# Designing a minibinder for a TIGR00725 family protein

A tyrosine at the start of a short helix is the landmark of this site on a TIGR00725 family protein, with glycine-rich loops nearby. The starting binder, 76 residues long, meets the site with an acidic N-terminal loop and two helices. All structures and binding outcomes here are computed predictions, not assay measurements.

Target sequence: MQVAVVGAGEYEETRCNLAREVGRKIAEHGHVLITGGLGGVMEAASEGAREAGGVTVGILPGEKETANRYVSVSIGTGMGHGRNAVIVRSADAVIALPGLYGTLSEIALALKMDKKVIDLGDWNVDGMLKAESPEEAILLAEGKAEARKE

Starting binder: NDDDDAAMDEGDPEMEGLSPEARREVRRAKHFMPAVSIMYEIGQDAAANAGTEEGEKQAKLLASLMAQLMKPMAAQ

Predicted complex (target, then binder):
């Protein structure tokens, strides 16, 4: 599967540790990670997936060279904020970690597109699937766990 | 995503002379309008599908997203 991870671009230890573990589990389950390719959650998830030998795709708002060092395939879009639509459209499932308005916009767009959106960020947006751990989030993405709809 | 990378600030006239905190606030504001724009589109879809199950789903989604948008930023 192609699994997108979305969240805050600013580093914070707790959410970045969570993101790293999610990225690791995505790779361990044989899935491709998709992120925005920048910092914070995006970088930590890419790091975790690379540590597990996974493929990491970064979809950048500007040039491909701005990707974090853990991105294995960098896509320069030059689209600015419009890049978030490419992330969501390319995903088979979206895992949302804590973030702000940029992450909320990706959640909104994904749910509008009727995508599977897993909540690991206490978002509680109607239509998301609540996960209590990284492993549960991947199982929900795969359709292998009982959904707790929000 | 919330693109908070300081490298994104280089050459941006809105960031010139701003403290790190002020730059973070400007970046946050730049993401607010895209979120509102998508919510507006969902509202249009809900109105177009009024009286149907899809329209009700879209209206519930919109209300839930509005609730998240209205939360104080300090609480996130």
């Amino acid at each position: 599967m192609q699994v997108a991870v979305v969240g805050a671009g600013e580093y914070e230890e707790t959410r970045c540790n969570l993101a790293r573990e999610v990225g690791r589990k995505i790779a361990e389950h044989g899935h491709v990670l998709i992120t925005g390719g920048l910092g914070g959650v995006m970088e930590a998830a890419s790091e975790g997936a690379r540590e597990a030998g996974g493929v990491t795709v970064g979809i950048l708002p500007g040039e491909k060279e701005t990707a974090n060092r853990y991105v294995s395939v960098s896509i320069g879009t030059g689209m600015g904020h419009g890049r978030n639509a490419v992330i969501v459209r390319s995903a088979d499932a979206v895992i949302a970690l804590p973030g702000l308005y940029g992450t909320l916009s990706e959640i909104a767009l994904a749910l509008k597109m009727d995508k599977k959106v897993i909540d690991l960020g206490d978002w509680n947006v109607d239509g998301m699937l609540k996960a209590e751990s990284p492993e549960e989030a991947i199982l929900l993405a795969e359709g292998k766990a009982e959904a707790r709809k929000e | 995503n919330d693109d908070d990378d300081a490298a994104m600030d280089e050459g941006d006239p809105e960031m010139e002379g701003l403290s790190p905190e002020a730059r973070r606030e400007v970046r946050r504001a730049k993401h607010f309008m895209p979120a509102v724009s998508i919510m507006y589109e969902i509202g249009q879809d809900a109105a177009a599908n009024a009286g149907t199950e899809e329209g009700e789903k879209q209206a519930k989604l919109l209300a839930s997203l509005m609730a998240q948008l209205m939360k104080p930023m300090a609480a996130q």

Mutations are always in the binder, and residues belong to the binder unless marked as the target's. Each variant is compared with the current lead, initially the starting binder.

## The N-terminal loop and the helical face

Do Asp3→Glu and Ser64→Tyr together damage predicted binding?

Result: They do, severely. In the lead, Asp3 forms a salt bridge with the target's Arg83, and Ser64 in the second helix hydrogen-bonds to the backbone of the target's Asn124 and Asp126. The variant has no reliable bound arrangement. A tyrosine ring may not fit where serine sits so close to the backbone, but either mutation could be responsible.

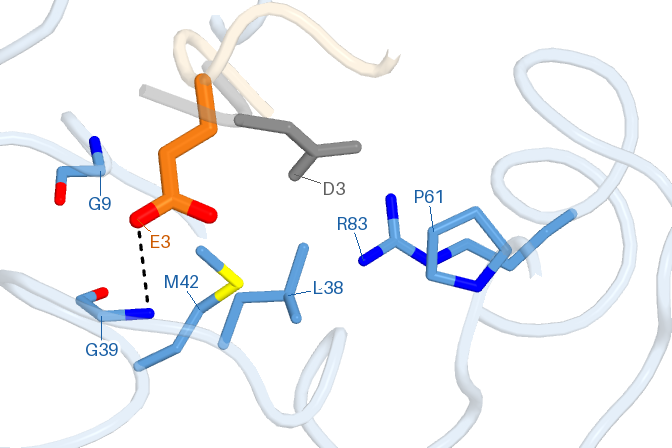
Asp3→Glu near the target's Leu38 and Arg83, with the old side chain in gray, the new one in orange and target residues in blue. Only one of the repeated predictions is pictured each time, with dashes for its possible hydrogen bonds; only those that persist from model to model count as bonds in the text.

Is the predicted effect of Ile42→Val with Leu65→Lys on affinity positive, negative, or null?

Result: Strongly negative. Ile42 in the first helix rests against the target's Lys112, and Leu65 against the target's Ala108 and Val125. The variant cannot be placed with confidence. Burying a charge on that nonpolar patch is a plausible cause, although the shorter valine may contribute.

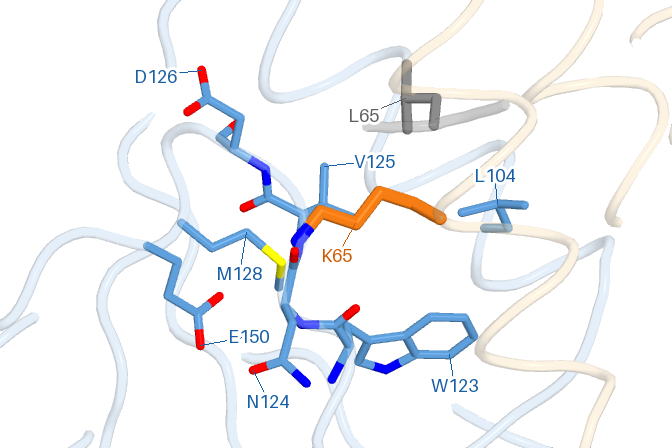
Leu65→Lys, overlaid on the earlier pose, near the target's Leu104 and Val125.

Could Leu61→Phe with Leu69→Lys boost affinity?

Result: No, predicted binding drops sharply. Both leucines lie in the second helix, Leu61 against the target's Leu111 and Leu69 against the target's Tyr101 and Leu104. No dependable pose emerges. One mutation adds bulk and the other adds charge to a hydrophobic contact, and their effects cannot be separated.

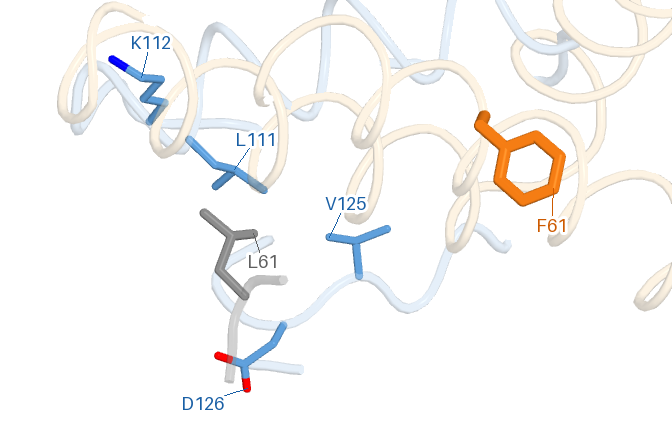
Leu61→Phe, overlaid on the earlier pose, near the target's Leu111 and Val125.

Does the variant with Lys60→Asp and Leu69→Gln represent an improvement?

Result: No, a large predicted regression, again without a trustworthy pose. Lys60 only grazes the target's Asp126, but aspartate there could repel it. Both polar replacements of Leu69 fare badly, which suggests a need for a hydrophobic side chain, though neither is tested alone.

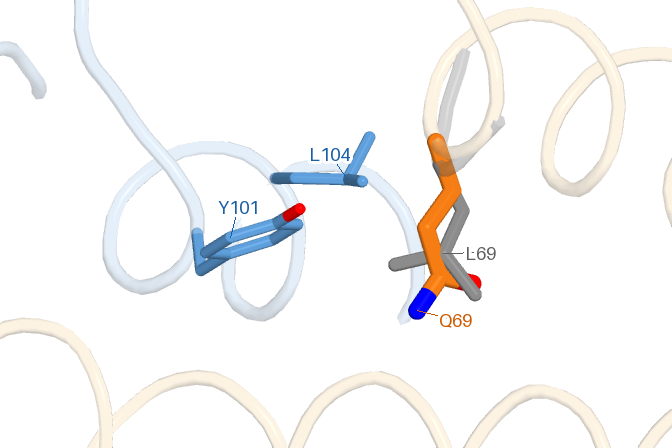
Leu69→Gln beside the target's Tyr101 and Leu104.

## Around the second helix and the C-terminus

Does the Leu65→Ala variant hold the target more tightly?

Result: Seemingly not; its predicted grip stays similar. Alanine gives up the leucine's packing and just brushes the target's Leu104 and Val125, while Ser64 loses its bond to the target's Asn124. New packing by Ile42 on the target's Ala108 and by Gln68 on the target's Trp123 may compensate. The lead keeps Leu65.

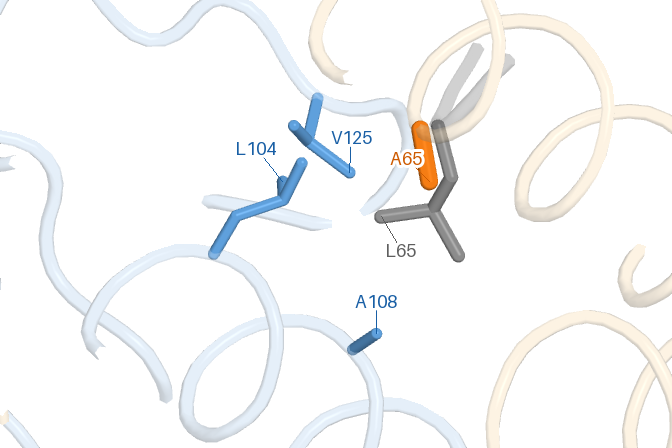
Leu65→Ala with the target's Leu104, Ala108 and Val125.

Do Ile38→Gln and Leu61→Phe together damage predicted binding?

Result: They do, heavily, and the binder finds no convincing position. In the lead, Ile38 in the first helix lies across the target's Ser105, Ala108 and Leu109, a largely nonpolar surface that probably suits an amide poorly. Phe61 may also crowd its surroundings, so the cause remains open.

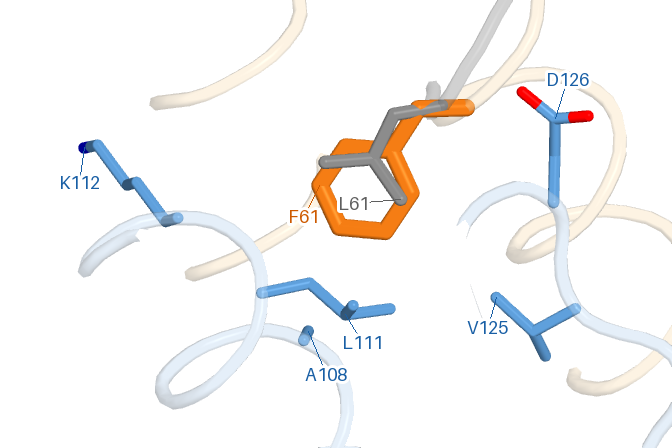
Leu61→Phe near the target's Leu111, Lys112 and Val125.

Is the predicted effect of Gln76→Ala positive, negative, or null?

Result: Essentially null. The C-terminal Gln76 touches the target's Leu100, whereas alanine makes no lasting contact. This chain end appears to contribute little here, and the lead is unchanged.

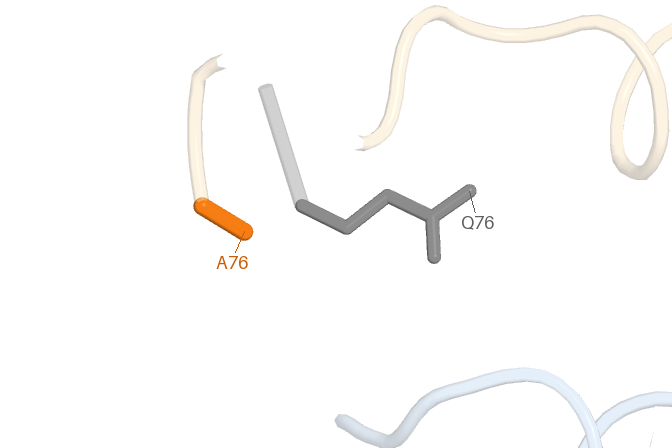
Gln76→Ala, with the old binder overlaid on the new pose and no target residue close enough to draw.

Could Leu65→Gln boost affinity?

Result: No, predicted binding falls steeply, with no credible pose left. This time the mutation stands alone. Position 65 tolerates alanine but not glutamine, and the lysine variant also fares badly. The likely lesson is that, against the target's Ala108 and Val125, losing bulk costs less than burying a polar group.

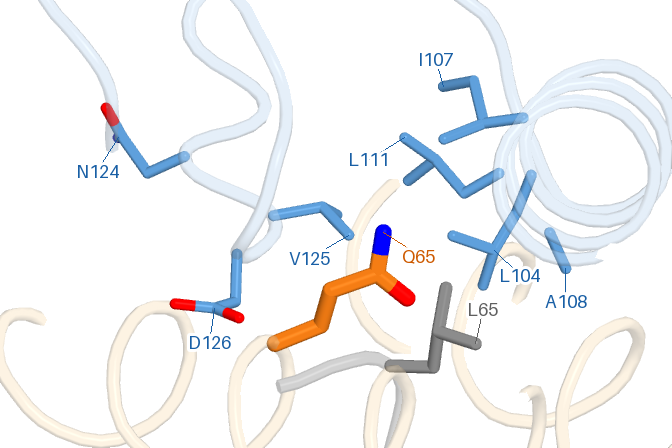
Leu65→Gln, overlaid on the earlier pose, near the target's Leu104, Ala108 and Val125.

Does the Pro72→Arg variant represent an improvement?

Result: Yes, a predicted improvement. Pro72, late in the second helix, has no stable contact, while arginine reaches the target's Tyr101 and Trp123. Gln68 now also packs against that tryptophan, and Gln76 hydrogen-bonds to the tyrosine, although Asp4 and His31 lose some packing. Arginine's long side chain and flat, charged tip suit aromatic rings, and removing proline may also steady the helix. This variant becomes the current lead.

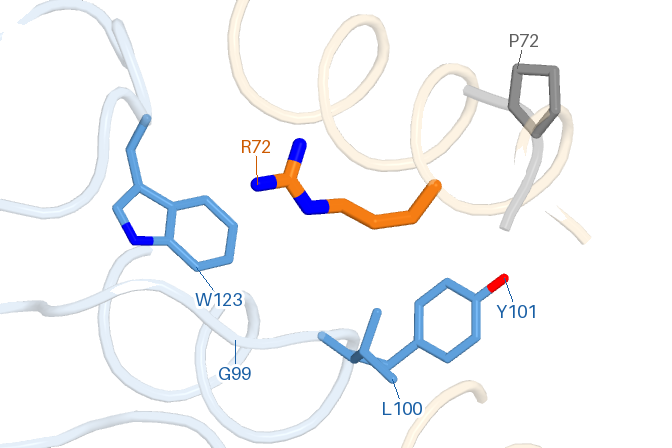
Pro72→Arg near the target's Tyr101 and Trp123, with the old binder overlaid on the new pose.

## Along the N-terminal loop

Does the variant with Met8→Glu and Glu10→Ile hold the target more tightly?

Result: Seemingly yes, by prediction. Met8 packs against the target's Pro61, whereas Glu8 only skims the target's Leu38, and position 10 has no consistent contact before or after. The loop itself shifts. Asp3 takes over from Asp2 in pairing with the target's backbone around Gly9, and Asp2 gains a salt bridge with the target's Arg83. That rearrangement may explain the gain, but neither mutation can be credited alone. Both enter the current lead.

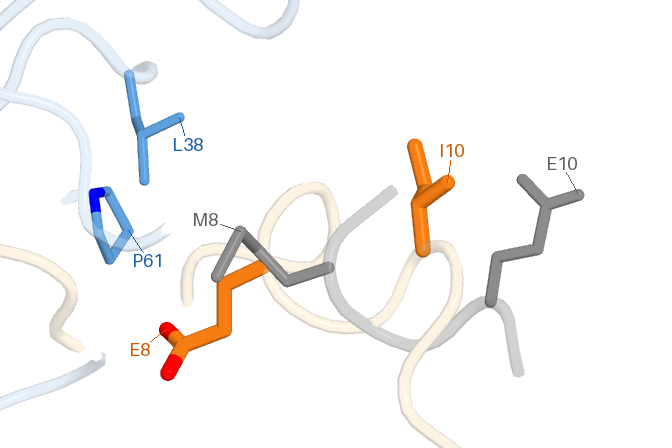
Met8→Glu and Glu10→Ile, with the target's Leu38 and Pro61.

Does Ala6→Pro damage predicted binding?

Result: It doesn't; binding is about level. Neither residue engages the target steadily, and the loop seems to accept the stiffer backbone. The lead keeps Ala6.

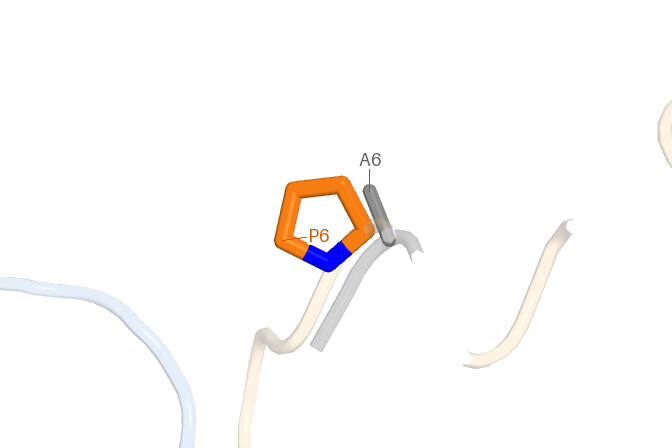
Ala6→Pro, with no target residue close enough to draw.

## The helix flanks and the loop pocket

Is the predicted effect of Met39→Val with Leu61→Arg positive, negative, or null?

Result: Negative. Met39 in the first helix reaches the target's Leu104, and the shorter valine does not. Arg61 still lies against the target's Leu111 but brings a charge to a hydrophobic contact. Either could explain the decline, despite new packing between Ile42 and the target's Ala108.

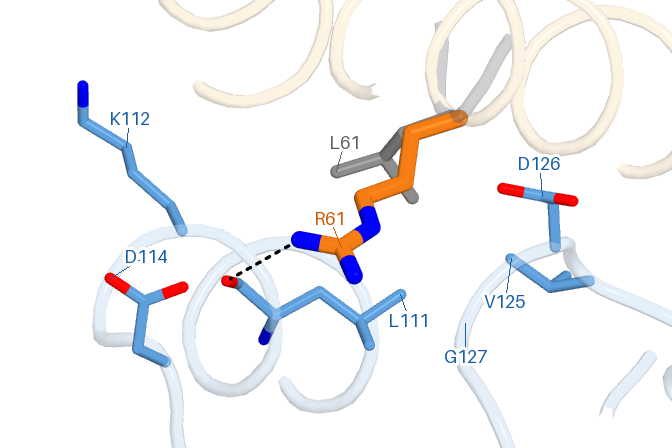
Leu61→Arg near the target's Leu111, Asp114 and Asp126.

Could Lys30→Ile with Asp45→Glu boost affinity?

Result: No, predicted binding is much weaker. In the first helix, Ile30 packs on the target's His81, which lysine scarcely reaches, and Glu45 preserves the salt bridge with the target's Lys112. These local contacts do not explain the loss. Farther away, Asp3 loses hydrogen bonds to the backbone of the target's Glu10 and Leu100, which may matter.

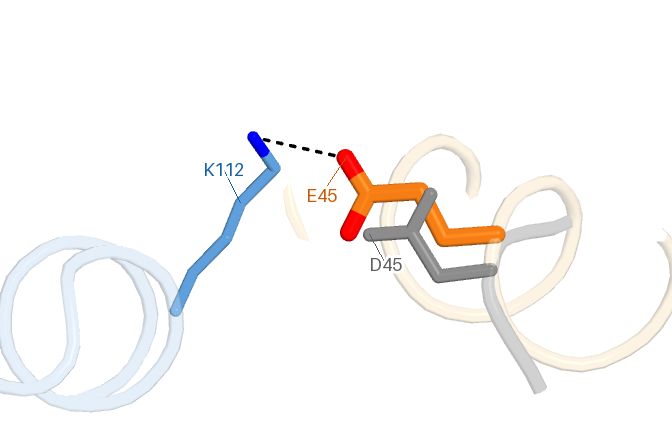
Asp45→Glu beside the target's Lys112.

Does the Asp4→Phe variant represent an improvement?

Result: No, a predicted regression. Phenylalanine keeps the loop's contact with the target's Glu10 and removes a pairing of like charges, which might seem helpful. However, Asp2 loses its salt bridge with the target's Arg83 and replaces Asp3 in bonding to the backbone of the target's Gly9 and Leu100. The ring apparently nudges the loop into a less favorable register.

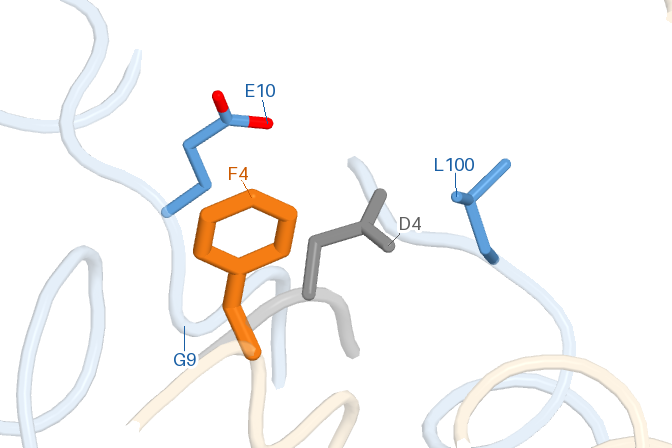
Asp4→Phe near the target's Gly9, Glu10 and Leu100.

Does the variant with Glu41→Asp and Gln68→Arg hold the target more tightly?

Result: Seemingly not; its predicted grip loosens greatly. Glu41 in the first helix forms a salt bridge with the target's Lys112, which the shorter aspartate hardly reaches. Arg68 keeps the hydrogen bond to the backbone of the target's Trp123 and adds packing on the target's Leu104 and Val125, while Arg72 loses contact with the target's Leu100. The broken salt bridge or a charge among nonpolar residues could be at fault.

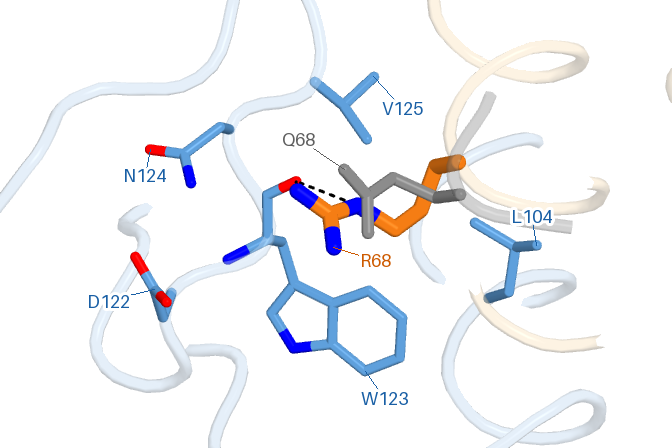
Gln68→Arg near the target's Leu104, Trp123 and Val125.

Do Pro34→Ala and Ala59→Lys together damage predicted binding?

Result: They don't; binding is predicted to improve. Pro34 packs on the target's His81, whereas alanine only brushes the target's Ser105. Position 59 in the second helix stays out of steady contact. In the loop, Asp3 gains packing on the target's Gly99 and Asp5 on the target's Leu38, though Asp2 loses its salt bridge. Removing a proline may relax the first helix, but the contacts give no clear explanation and the lysine could contribute. Both mutations join the current lead.

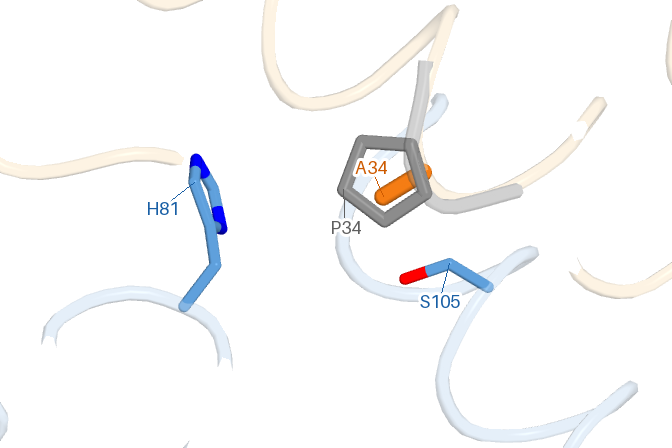
Pro34→Ala with the target's His81 and Ser105.

Is the predicted effect of Asp3→Tyr with Phe32→Ser positive, negative, or null?

Result: Negative. In the lead, Asp3 hydrogen-bonds to the backbone of the target's Leu100, Gly102 and Thr103, at the start of a helix, where a small carboxylate is a natural fit. Tyrosine leaves this pocket for the target's Arg83. Ser32 still touches the target's Tyr101 but offers less surface than phenylalanine. Both changes plausibly cost something.

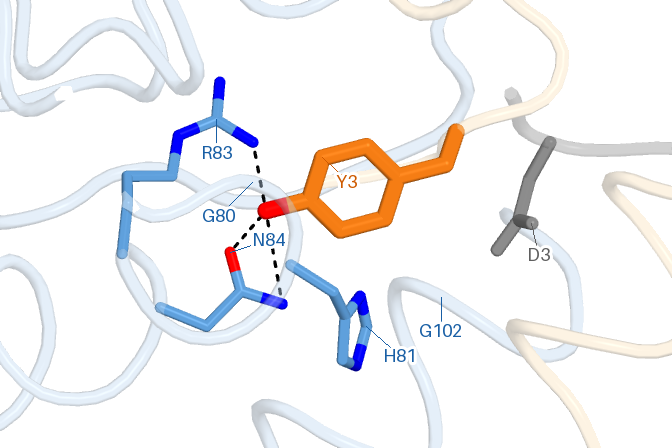
Asp3→Tyr near the target's His81, Arg83 and Gly102, with the old binder overlaid on the new pose.

## The complete interface

The best design carries Met8→Glu, Glu10→Ile, Pro34→Ala, Ala59→Lys and Pro72→Arg. It is predicted to bind far better than the starting binder, with a confidently modelled interface.

Final binder: NDDDDAAEDIGDPEMEGLSPEARREVRRAKHFMAAVSIMYEIGQDAAANAGTEEGEKQKKLLASLMAQLMKRMAAQ

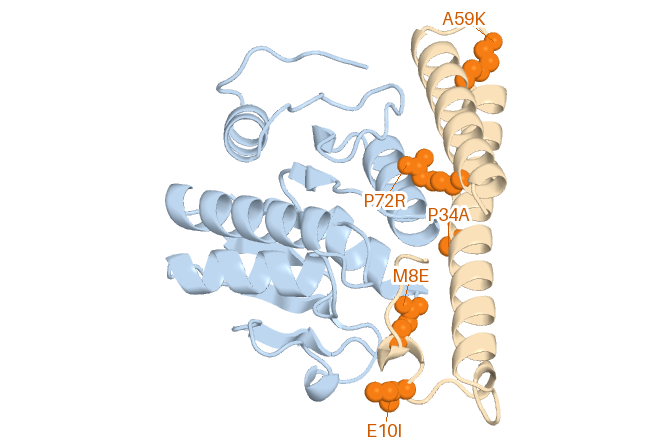
The final complex, with the target in pale blue, the binder in pale orange and side chains that differ from the start as orange spheres.

## What this target wants

The predictions favor a binder that surrounds the target's Tyr101, here with Arg28, His31, Phe32, Leu69, Met73 and Gln76. They also favor arginine at position 72, reaching toward the target's Trp123, the one gain traceable to a single mutation.

The target's surface from Leu104 to Leu111, together with its Val125, appears to want aliphatic partners at binder positions 38, 61, 65 and 69. Avoid polar or charged side chains there. The evidence is firmest at position 65, which tolerates alanine but not glutamine, and elsewhere rests on paired mutations.

At the edges, the favored design keeps Glu41 and Asp45 against the target's Lys112, Lys57 against the target's Asp114, and Ser64 and Gln68 bonded to the backbone of the target's Trp123–Asp126 loop. It also keeps Asp3 in the pocket beside the target's Gly102, and the predictions discourage aromatic bulk at positions 3 and 4. Finally, they favor a design without prolines at helical positions 34 and 72, while showing that extra contacts alone do not ensure better predicted binding.